User: What chemical problem does this site on the Pseudoalteromonas orphan protein pose?

Advisor: It mixes exposed hydrophobic side chains with charges of both signs, so a binder has to cover greasy surface without stranding charged groups. Every structure here, and every gain, loss or tie, is calculated rather than measured.

User: The target sequence is: MSNQDITALKHAFTSDKLFYDDANFPRGFSRSGNFTLLEAEILENYGAILQALHKKTVQPSNDLQTQFVKTLQGEQEPSNAFEKAWLKYLKLTTNAARFHTVFGKSKSTGSEISYGRQIEEF

The starting design, a 66-residue helical minibinder, is: SSDEIMRELMEEIRELYEQYMKEYREMRESGGGDEEELRELFRVFLRFLMRILMRYIRRLAEAQQQ

In silico complex, binder last:
Amino acid sequence: MSNQDITALKHAFTSDKLFYDDANFPRGFSRSGNFTLLEAEILENYGAILQALHKKTVQPSNDLQTQFVKTLQGEQEPSNAFEKAWLKYLKLTTNAARFHTVFGKSKSTGSEISYGRQIEEF
Amino acid sequence: SSDEIMRELMEEIRELYEQYMKEYREMRESGGGDEEELRELFRVFLRFLMRILMRYIRRLAEAQQQ
């Protein structure tokens, strides 16, 4: 099994959208009691592209994305932090009702920023 | 009030620090936490800490507009 370091994963799943699920996790992922800090970071910064790949609204554009899709289809066991975080998210939200709304933010013009939930400047 | 804002800040920082320390210890004890994983955990902790601080700085500035 090849080692898939966090830097390579962040590059492979680069996304311009943030990911939240206020219906299931009203205080955010990190404060829910369900996720480690690392899992919460992955979900917030990459959950939108992970969801798009899962729902097949985008096609995989690299080998790590292709691997991610194969893992979601059950063709292989999860082998990296992104796959594990997303599968954990699905397990927790699949046991809840399936009609939850997913909220995403992007850097597009006129975006509303919730200062109570996130600070975008670094 | 500023006293309430400060109390909420300190409690949120305490929660974050306790979560970070729990995860740090678990990573060390599982025998799998190499130096790079531990550094990444610390970077993520700092990112969450900065988000908390920036939010409360804004709240304190808004409270002084009163």

Each mutant is compared with the baseline, the best design so far. What about E to S at position 12 with F to I at position 48? Binder E12 forms a salt bridge with target R31, and binder F48 touches target S30, L37, A40 and E44.

Advisor: Predicted binding is greatly reduced. Serine offers target R31 only a hydrogen bond, and isoleucine reaches just target S30 and L37. Lost charge pairing and thinner packing may both contribute.

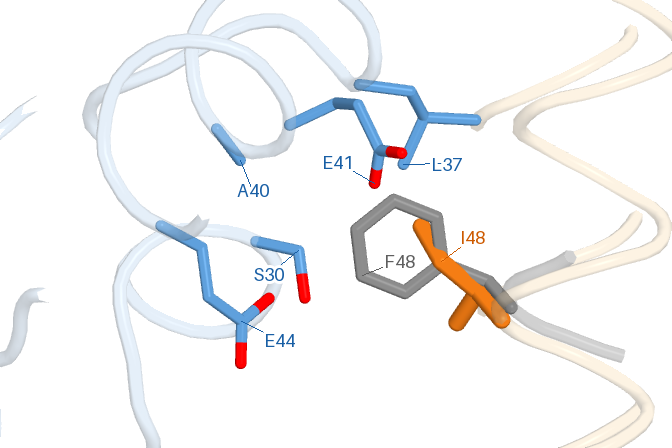
F to I at position 48 near target S30, L37, A40 and E44, with the old side chain gray, the new one orange and target residues blue. Each close-up shows one of several predicted models, with close polar atoms joined by dashes; the text counts only contacts that most of the models share.

User: And R to K at position 51, where the arginine pairs with target E44?

Advisor: Predicted binding is improved, making this the baseline. Lysine keeps the salt bridge, while binder E40 loses its packing against target I6 and L38. These contacts don't explain the gain.

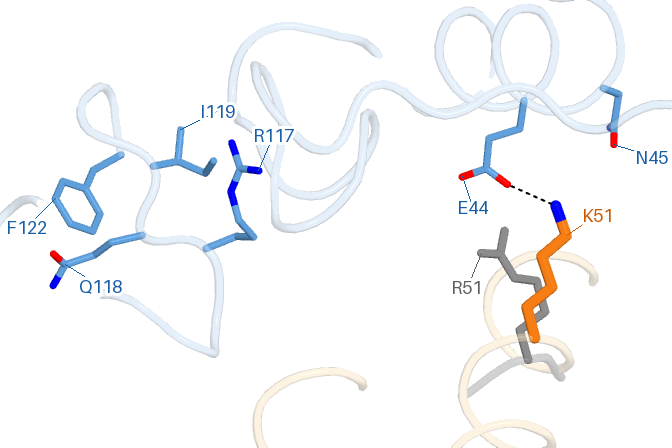
R to K at position 51, with target E44 and N45.

User: Take E to R at position 23, L to I at 41, V to Q at 44 and F to L at 48. All four original residues touch target L37, and binder E23 hydrogen-bonds to its backbone.

Advisor: Predicted binding is sharply reduced, and the binder cannot be placed reliably. Disturbing so much around one leucine is a plausible cause.

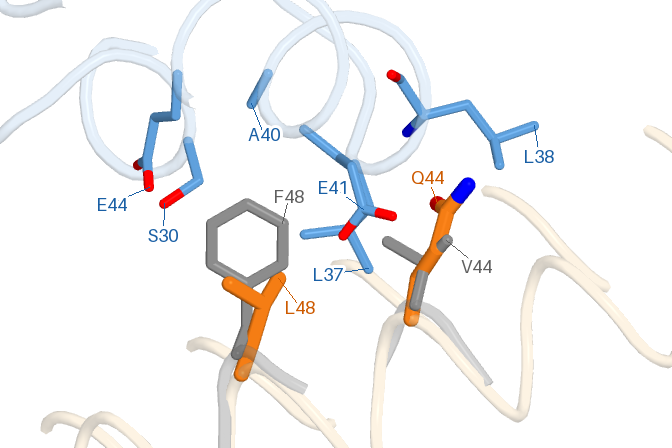
F to L at position 48 and V to Q at 44, overlaid on the baseline pose near target L37 and E41.

User: What does E to L at position 37 do? That binder glutamate rests against target M1.

Advisor: It leaves predicted binding essentially unchanged, so the baseline stays. The leucine only grazes target L38, while binder E36 gains contacts with target I6 and T7 but nears the like-charged D5. The position seems peripheral.

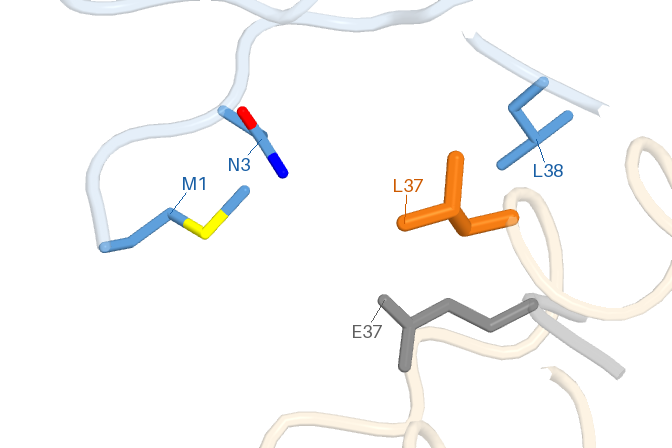
E to L at position 37, with target M1, N3 and L38.

User: Consider E to D at position 12, L to M at 16, E to Q at 40 and F to W at 45. The originals at 12, 16 and 40 meet target R31, L37 and K10 respectively; 45 has no steady partner.

Advisor: Predicted binding is much reduced. Aspartate switches to target R27, methionine moves to R31, and tryptophan reaches L37. Neutral glutamine forfeits the salt bridge to target K10, which may be part of the cost.

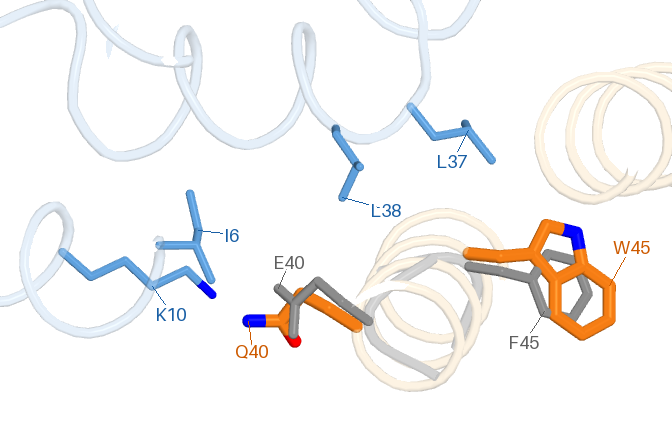
E to Q at position 40 and F to W at 45, near target K10 and L37.

User: How about Q to P at position 19? The glutamine touches target L37 and hydrogen-bonds to the backbone of target F35.

Advisor: This alone greatly reduces predicted binding. Proline loses the hydrogen bond and hardly reaches the leucine. Lacking a backbone NH, it probably also distorts the binder's first helix.

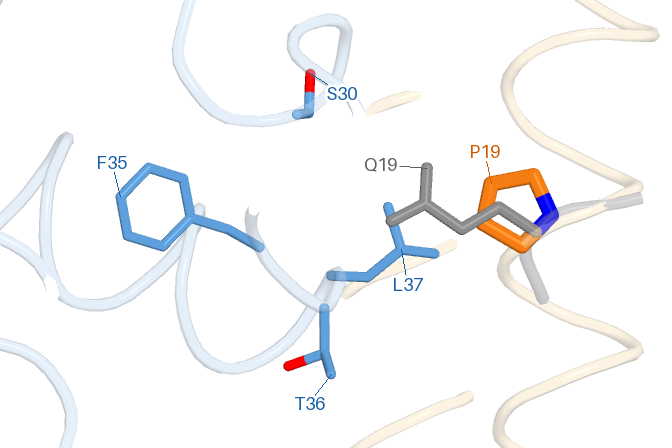
Q to P at position 19, beside target F35 and L37.

User: Suppose we pair E to G at position 15 with E to S at 23. The first glutamate bridges to target R31; the second lies against target T36 and L37.

Advisor: Predicted binding is heavily reduced. Glycine has no lasting contact, serine just brushes target T36, and binder Q19 loses its backbone bond too. The replacements appear too short, and glycine may loosen the helix.

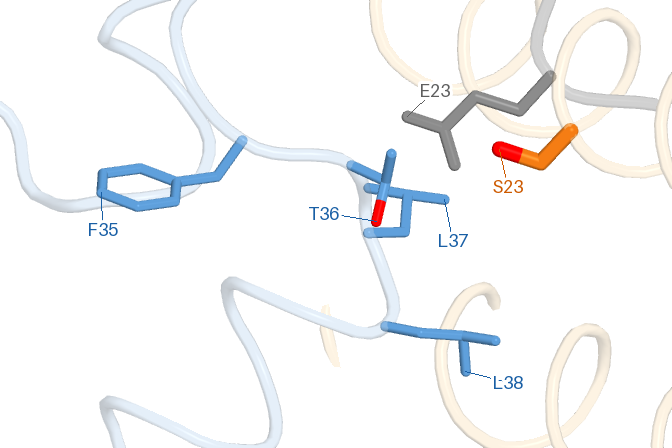
E to S at position 23, beside target T36 and L37.

User: And V to Y at position 44 with F to Q at 48? Both originals contact target L37 and E41.

Advisor: Predicted binding is reduced by a wide margin, with no dependable arrangement. Tyrosine may crowd a valine-sized space, while glutamine removes an aromatic surface.

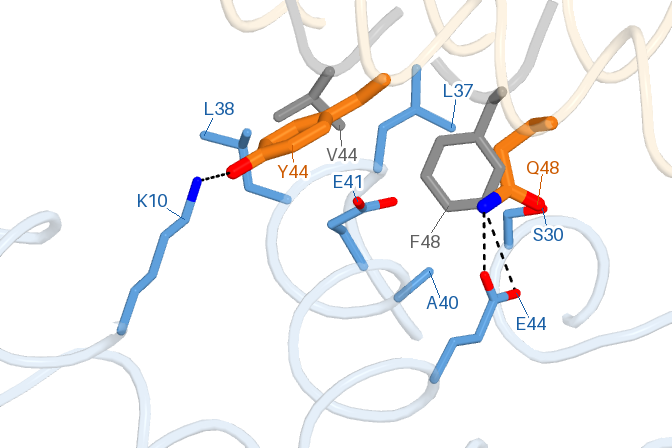
V to Y at position 44 and F to Q at 48, near target L37, A40 and E41.

User: What of R to A at position 39 with V to T at 44? The arginine has no stable contact; the valine touches target L37, L38 and E41.

Advisor: The pair improves predicted binding, and both mutations join the baseline. Alanine makes no steady contact, and threonine retains target L37 and E41. Its valine-like shape and hydroxyl might suit this partly polar spot, but neither mutation is tested alone.

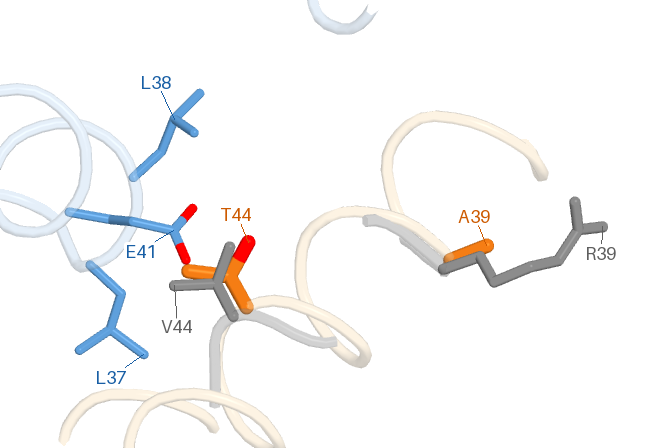
V to T at position 44 and R to A at 39, with target L37, L38 and E41.

User: Now E to N at position 15, L to R at 16, E to M at 23 and F to Y at 45? Binder E15 pairs with target R27 and R31; the others touch target L37, 45 only faintly.

Advisor: Predicted binding is severely reduced, and the placement is uncertain. Removing an acid and adding a base near the target's arginines could be unfavorable, as could losing the hydrogen bond at 23.

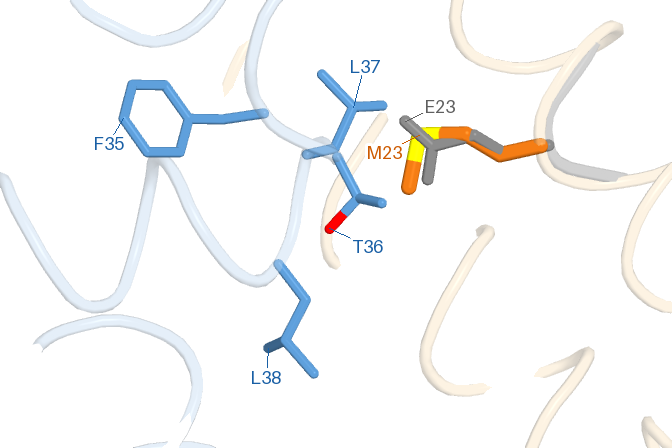
E to M at position 23, overlaid on the baseline pose near target T36 and L37.

User: Take L to H at position 16, Y to H at 24, E to D at 37 and A to E at 63. Only the leucine has a steady partner, target L37.

Advisor: Predicted binding is improved, and all four carry forward. Binder H16 hydrogen-bonds to target S30 and lies against S30 and R31, while binder F45 settles against target L37. Binder D37 skims target M1; 24 and 63 still lack contacts. The histidine is a plausible contributor, though it isn't isolated.

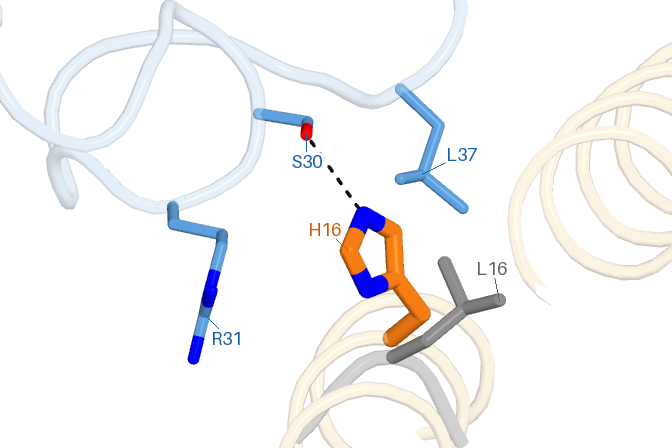
L to H at position 16, with target S30, R31 and L37.

User: What happens with F to Y at position 45 and F to S at 48? Both rings touch target L37, and 48 also reaches target S30, A40 and E41.

Advisor: Predicted binding is reduced. Tyrosine keeps its contact, but serine holds none, and binder H16 shifts from target S30 and R31 to L37. Losing the ring at 48 seems the likelier cause.

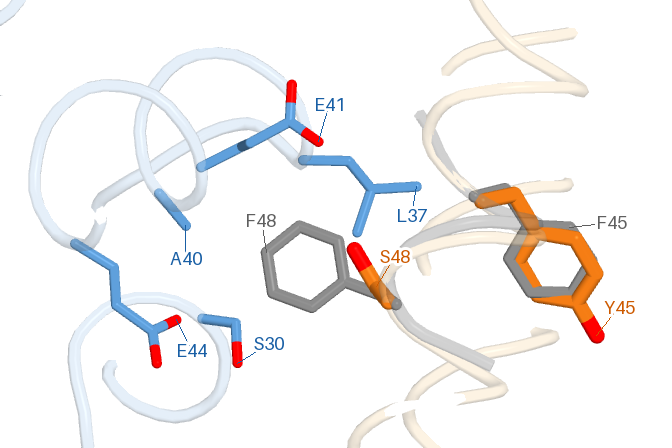
F to S at position 48 and F to Y at 45, near target S30, L37 and A40.

User: How about E to Q at position 12, Q to H at 19, E to R at 23 and R to S at 47? Positions 12 and 47 bridge to target R31 and E41; the others touch target L37.

Advisor: The reduction in predicted binding is large, and no trustworthy complex emerges. Giving up salt bridges on both helices may be partly responsible.

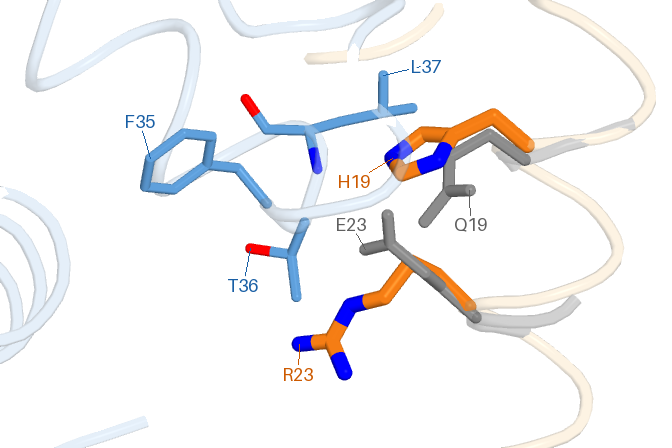
Q to H at position 19 and E to R at 23, overlaid on the baseline pose near target T36 and L37.

User: And E to Y at position 12, E to Q at 15, Q to Y at 19 and K to Q at 51? The glutamates pair with the target's arginines, the glutamine touches target L37, and the lysine pairs with target E44.

Advisor: Predicted binding is strongly reduced, with the binder's position unresolved. Neutral replacements cannot form those salt bridges, a likely cost.

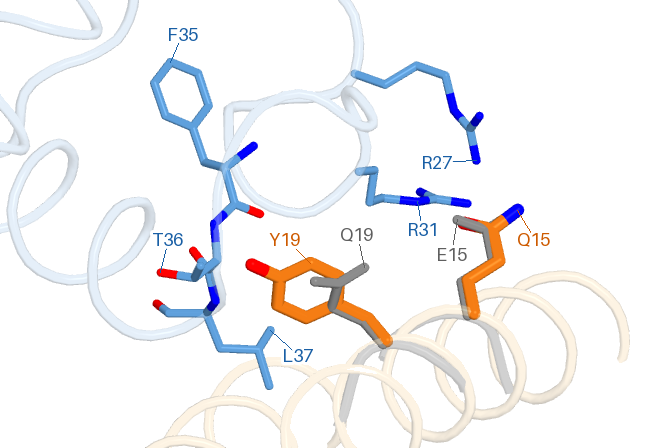
Q to Y at position 19 and E to Q at 15, overlaid on the baseline pose near target R27, R31 and L37.

User: Consider E to K at positions 15 and 23, D to Q at 37 and F to L at 48. Position 15 meets target R27 and R31, 37 grazes target M1, and the others touch target L37.

Advisor: Predicted binding is greatly reduced, without a credible docking. Lysine at 15 would presumably repel the arginines, though the other mutations may matter too.

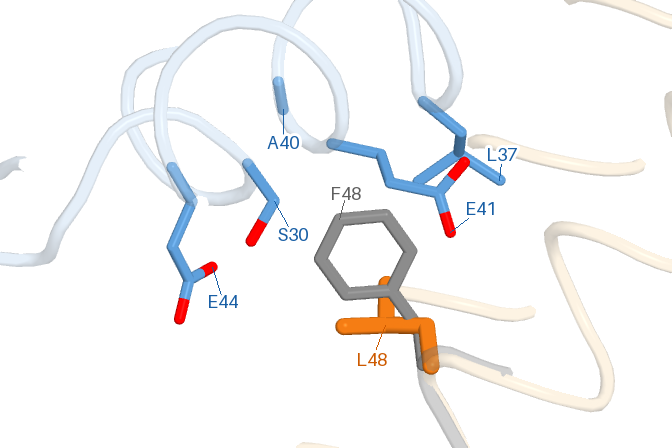
F to L at position 48, overlaid on the baseline pose near target S30, L37 and A40.

User: What about just E to N at position 23, where glutamate touches target T36 and bonds to the backbone of target L37?

Advisor: That is enough to reduce predicted binding drastically and leave the pose in doubt. Asparagine is shorter and neutral, so glutamate's reach, charge or both seem necessary.

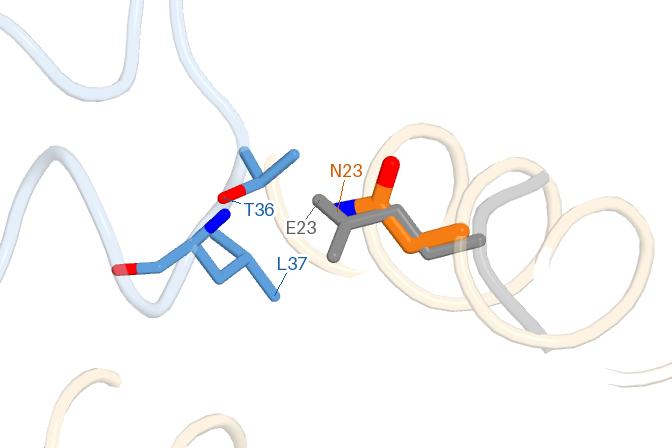
E to N at position 23, overlaid on the baseline pose beside target T36 and L37.

User: And E to D at position 15 with F to L at 45? The originals engage target R27 and R31, and target L37, respectively.

Advisor: Predicted binding is about unchanged, and the baseline stands. Aspartate keeps both salt bridges and leucine still touches target L37, suggesting that preserving charge and hydrophobicity suffices here.

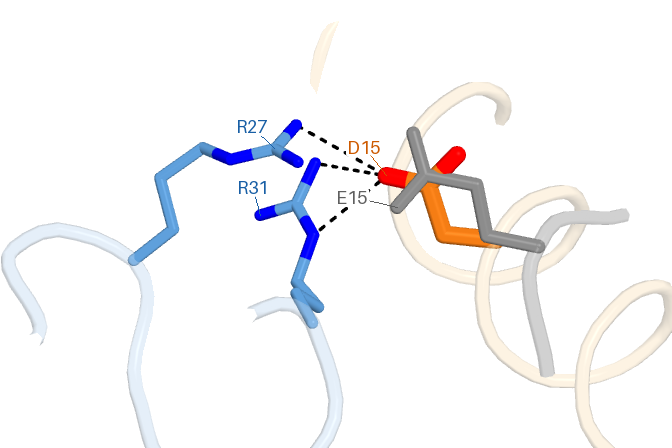
E to D at position 15, with target R27 and R31.

User: What of Y to D at position 20, E to Y at 23, E to D at 40 and K to I at 51? Position 20 grazes target L37, 23 bonds to its backbone, and 40 and 51 pair with target K10 and E44.

Advisor: Predicted binding is steeply reduced, with no reliable placement. Replacing binder E23 could explain much of that, given the asparagine result.

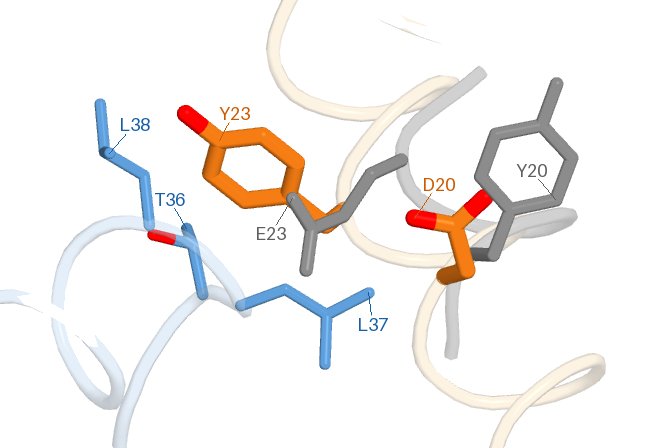
E to Y at position 23 and Y to D at 20, overlaid on the baseline pose near target T36 and L37.

User: Which design comes out best?

Advisor: The one with binder H16, H24, D37, A39, T44, K51 and E63. Its predicted binding is greatly improved over the start, and its modelled interface is confident.

Its sequence is: SSDEIMRELMEEIREHYEQYMKEHREMRESGGGDEEDLAELFRTFLRFLMKILMRYIRRLAEEQQQ

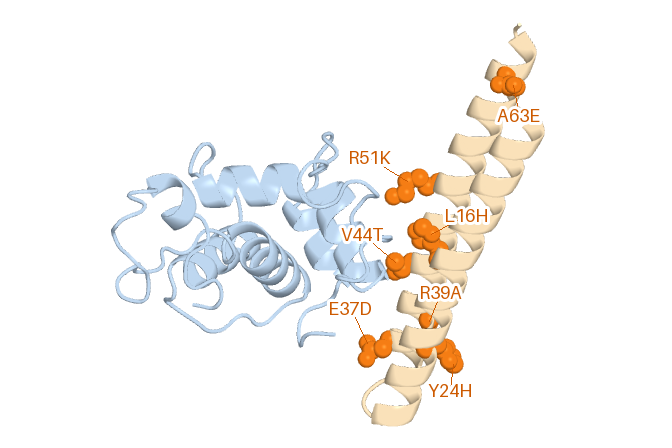
The final complex, with the target pale blue, the binder pale orange and side chains that differ from the start as orange spheres.

User: So what does this target want from a binder?

Advisor: The predictions favor surrounding target L37 with binder Q19, a compact residue such as threonine at 44, a hydrophobe at 45 and phenylalanine at 48. Glutamate at 23, bonded to that leucine's backbone, has particularly clear support. Around this core, they favor acids at 12 and 15 for the target's arginines, histidine at 16 for target S30, glutamate at 40 for target K10, arginine at 47 for target E41 and lysine at 51 for target E44.

They disfavor proline at 19 and replacing binder E23. Shrinking 48, enlarging 44 and removing or reversing the paired charges also look costly, though that evidence comes from combined mutations.